A helical minibinder against an FCP1 homology domain

We begin with a binder of 91 residues, whose two helices lie against an FCP1 homology domain-containing protein from Burkholderiaceae.

The target: MSKRTTIFLDIDGVLHPNSVGELEYGPNGPGVVGQGVCSLQTKLAERVSGKAVDIAIHSTWIYMFDLKRLQDEYLRELSAATKIYLTNRRIESRSLRITDYMRRHRLTLADVLILDDAPKEFASAPELLSRLVVCDPARGIDDPAILRQIDEFVS

The starting design: MKSLKEKEKLLDEYLFDFKNELLFFIKMMEKLIEKFKEKVKEKIEEGGGSEEAKKEIKELFKKFLKKLFEDINKFFKFIEERFEAFLKELK

On the first helix, F16 and D17 meet target R89, F24 rests against target L23, P30 and M64, and M28 lies along target L23 to Y25. The second helix gathers K74, F75 and F78 around target Y25. Every structure and outcome here is computed rather than measured. Mutations are always in the binder, and each is made in the best design so far, which I call the reference.

Our first design is D to N at position 17, and the predicted verdict is an improved binder. D17 formed a salt bridge with target R89, which the neutral amide hardly reaches. But the pose shifts, bringing F24 against target W61 and F65, and that aromatic packing may outweigh the lost charge pair. This becomes the reference.

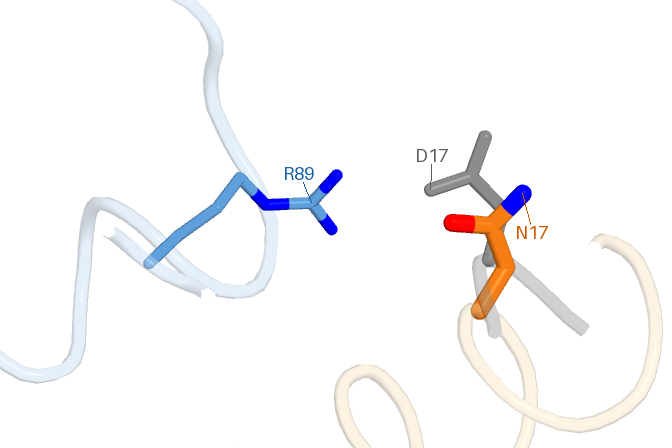
D to N at position 17 beside target R89, with the old side chain gray, the new one orange and target residues blue. These views use one predicted model apiece and draw its polar contacts as dashes; the text counts only contacts that most of the models share.

With K to F at position 27, M to F at 28 and K to R at 31, the target is predicted to be engaged worse than by the reference. F28 keeps methionine's partners, and R31 preserves the salt bridge to target D12. F27, however, leaves D12 and only grazes target T60. That could be the cost, though the three are not separated. We keep the reference.

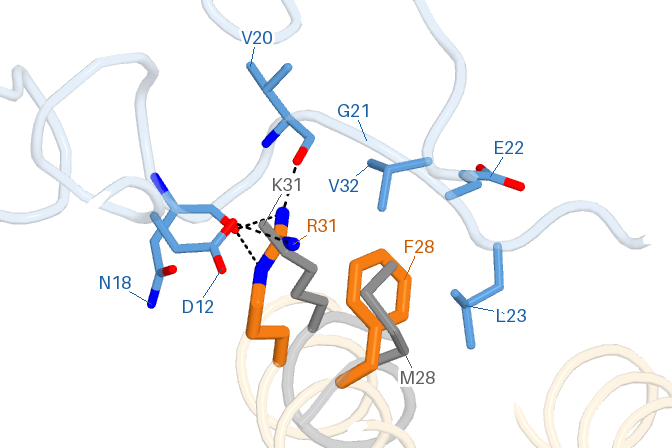
K to R at position 31 and M to F at 28, near target D12, N18, L23 and V32.

Should we adopt N to G at position 20, E to Q at 38 and E to A at 89, the target is expected to be held more tightly. Glycine gives up most of the packing on target Y63, and neither Q38 nor A89 has a lasting contact. Elsewhere, binder K27 gains a hydrogen bond to target N18, and K19 reaches target E92. Perhaps the helix settles more comfortably. All three go forward.

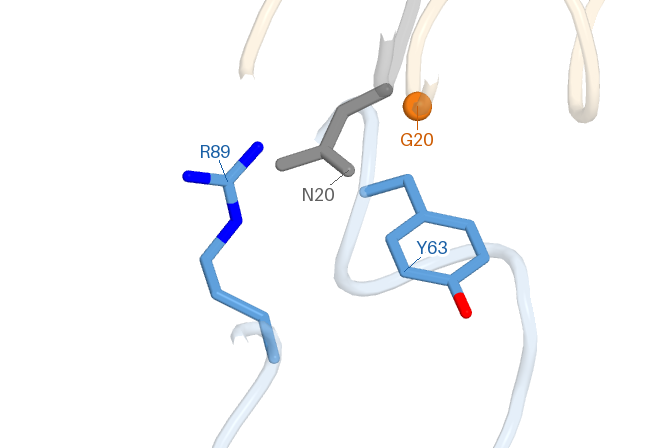
N to G at position 20, with target Y63 and R89.

Next come E to W at position 13, F to M at 24, K to T at 35 and F to Y at 75, which together make the modelled binding worse. Position 13 loses its salt bridge to target R90, and 35 its hydrogen bond to the backbone of target G21. M24 still touches target W61 and M64 but lets go of V32 and F65. Y75 gains packing on target Y25, apparently too little to compensate. None is kept.

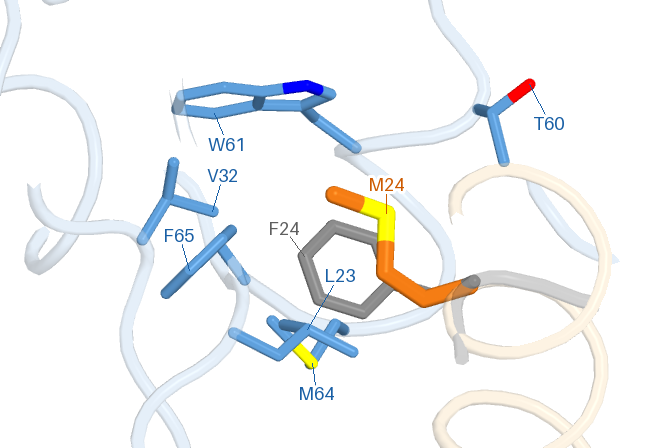
F to M at position 24, among target V32, W61, M64 and F65.

After M to P at position 1 and M to R at 28, predicted binding is worse than the reference's. Position 1 has no stable target contact either way. R28 trades packing on target E22 and V32 for a salt bridge to target D12, while neighboring K27 loses its hold on D12 and N18. We cannot tell which mutation is responsible, and drop both.

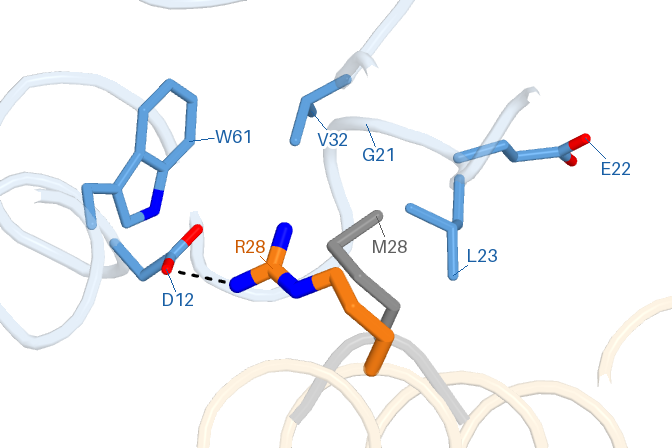
M to R at position 28, near target D12, E22, L23 and V32.

It seems from the prediction that F to S at position 24 is strongly unfavorable to binding. The phenyl ring sat among target V32, W61, M64 and F65, and serine reaches only M64. A small polar side chain presumably leaves this hydrophobic pocket unfilled. F24 stays.

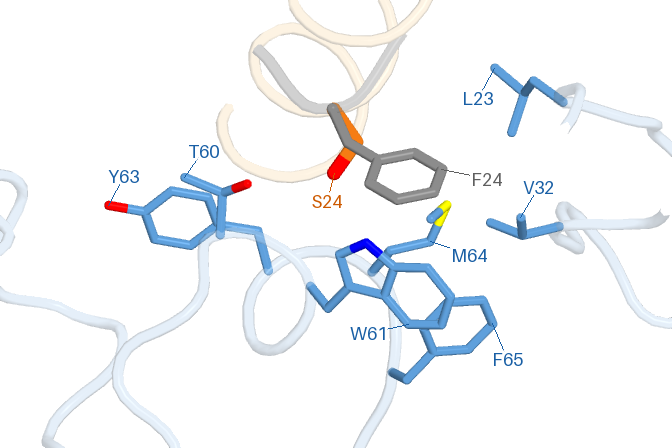
F to S at position 24, with target V32, W61, M64 and F65.

For E to H at position 21 with K to L at 31, the computed verdict is an improved binder. H21 keeps the contact with target M64 and adds packing and a hydrogen bond to target Y25. L31 surrenders lysine's salt bridge to target D12 and its backbone hydrogen bonds, and simply rests against D12 and N18. Burying a charge costs it its water, so those bonds may have been worth less than they looked. The pair shares the credit and enters the reference.

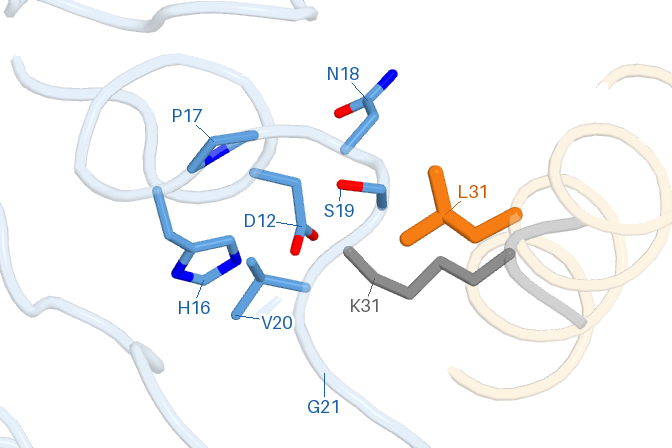
K to L at position 31, beside target D12, N18 and V20.

With M to R at position 28 now in place alone, the target is engaged about as well as by the reference, in the prediction. Arginine again pairs with target D12 and gives up target E22 and V32. The exchange looks roughly even, and the reference stands.

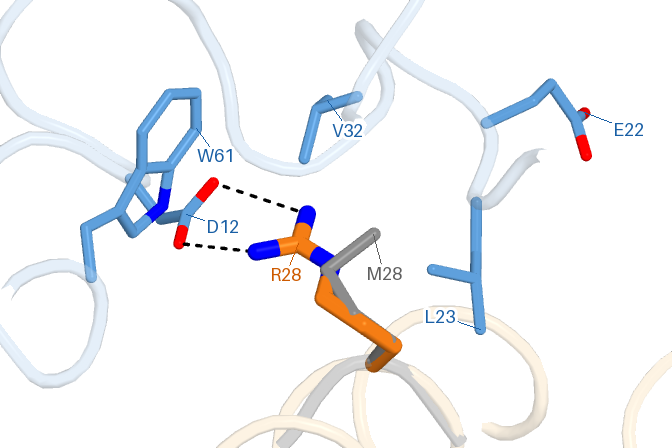
M to R at position 28, with target D12, E22, L23 and V32.

Should we take T in place of F at position 16, the target is expected to be held about equally tightly. The ring lay against target R89 and R90. Threonine keeps only R90 but hydrogen bonds to it, and the binder's own D12 gains a salt bridge there. Polar contacts can apparently stand in for the ring. We stay with F16.

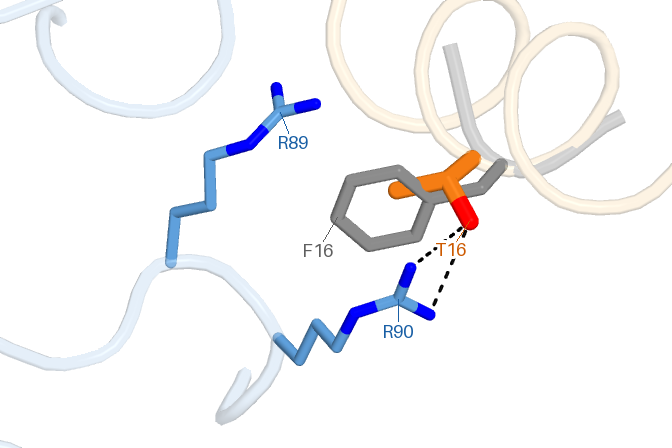
F to T at position 16, beside target R89 and R90.

Changing F to Y at position 78 makes no real difference to modelled binding. Both rings cover target Y25, G29 and P30, and the added hydroxyl finds no hydrogen bond to the target. The reference is unchanged.

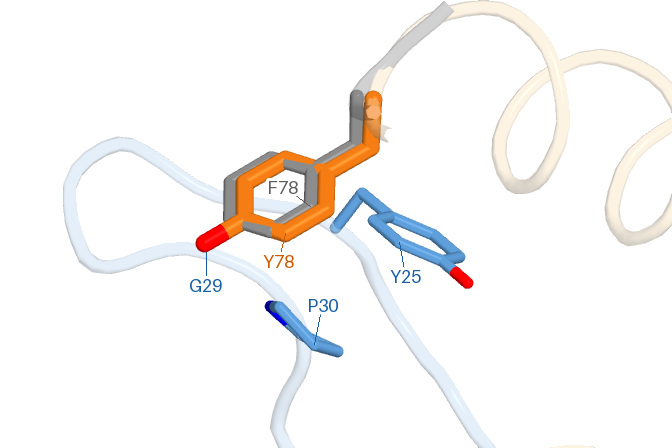
F to Y at position 78, against target Y25, G29 and P30.

Predicted binding after F to L at position 24 is far worse than the reference's. Leucine touches target L23 and M64 but loses V32, W61 and F65. Being hydrophobic is evidently not enough, and the pocket probably needs the reach and flat face of a ring. We discard it.

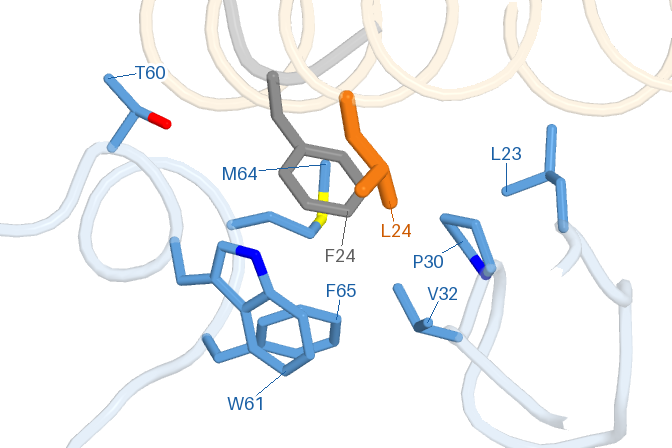
F to L at position 24, with target L23, V32, W61, M64 and F65.

It appears that F to Y at position 24 is highly unfavorable to computed binding. Tyrosine retains much of the packing and even hydrogen bonds to target W61. Yet it loses target F65, and binder H21 comes away from target Y25. The hydroxyl may force the ring to sit differently, disturbing its neighbors. Phenylalanine remains.

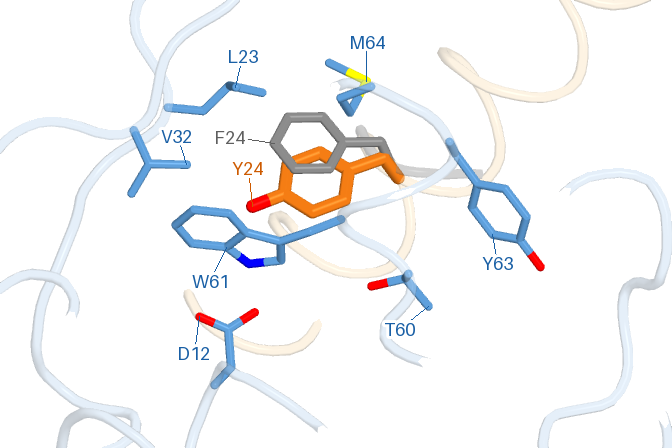
F to Y at position 24, near target V32, T60, W61 and M64.

Now take N to A at position 17, F to A at 24, M to L at 28 and K to L at 35. The predicted verdict is a severely impaired binder. In the reference, N17 hydrogen bonds to target R89 and K35 to the target backbone, while F24 and M28 supply packing. Here the binder cannot be placed reliably, so there are no new contacts to read. Losing the ring is a likely contributor, and we keep none of these.

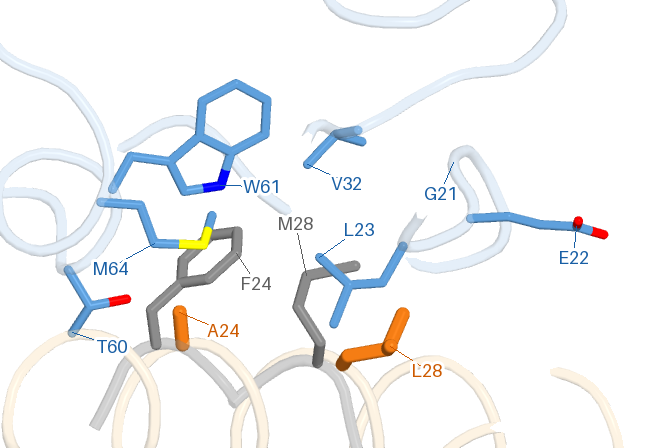
F to A at position 24 and M to L at 28, with target L23, V32, W61 and M64.

With M to R at position 28, V to A at 40, K to N at 74 and R to Q at 82, the target is predicted to be engaged better than by the reference. This time R28 bridges to target D12 while keeping target V32. N74 lies on target Y25 as lysine did, and positions 40 and 82 remain off the interface. Arginine alone was neutral, so its companions seem to matter, though the contacts do not show how. All four are carried forward.

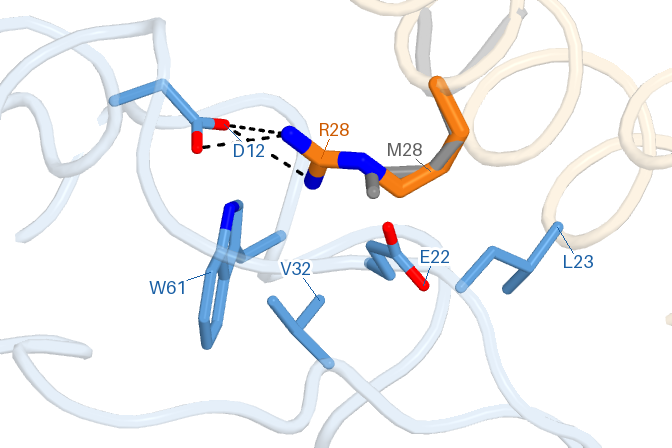
M to R at position 28, among target D12, L23, V32 and W61.

Should we adopt F to V at position 16, L to A at 23, F to Y at 24 and K to L at 35, the target is expected to be held far more weakly. V16 loses target R89, A23 loses target E92, and L35 leaves target S19. Y24 once more misses target F65 as H21 parts from target Y25, echoing what tyrosine did alone. The reference stands.

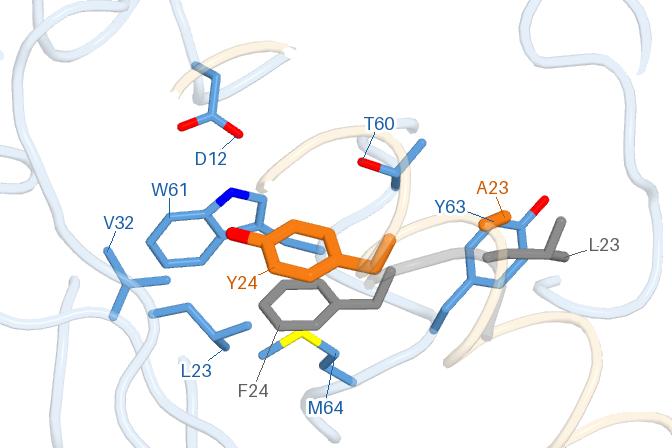
F to Y at position 24 and L to A at 23, near target W61, Y63 and M64.

The best design overall therefore carries N17, G20, H21, R28, L31, Q38, A40, N74, Q82 and A89. Its predicted binding is far better than the start's, and its interface is modelled with confidence.

The final design: MKSLKEKEKLLDEYLFNFKGHLLFFIKRMELLIEKFKQKAKEKIEEGGGSEEAKKEIKELFKKFLKKLFEDINNFFKFIEEQFEAFLKALK

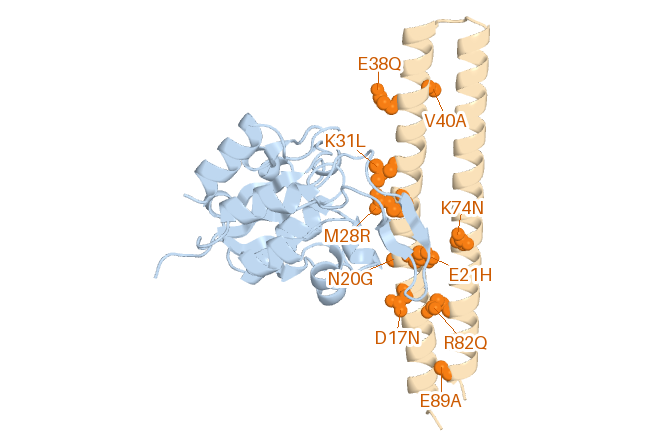
The final complex, with the target pale blue, the binder pale orange and side chains that differ from the start as orange spheres.

So what does this target want? Above all, the predictions favor phenylalanine at binder position 24, nestled among target P30, V32, W61, M64 and F65. Around it they favor neutral asparagine at 17 facing target R89 and, as a pair, histidine at 21 on target Y25 and leucine at 31 against target D12 and N18. Position 28 accepts methionine for packing or arginine for pairing with target D12, depending on its company. Position 16 takes F or T beside target R90, and 78 takes F or Y over target Y25 and P30. Lysine at 35 bonds to the target backbone, though its value is never isolated. The predictions argue against making position 24 smaller, aliphatic or hydroxylated, and against assuming that an extra salt bridge or hydrogen bond will pay for disturbed packing.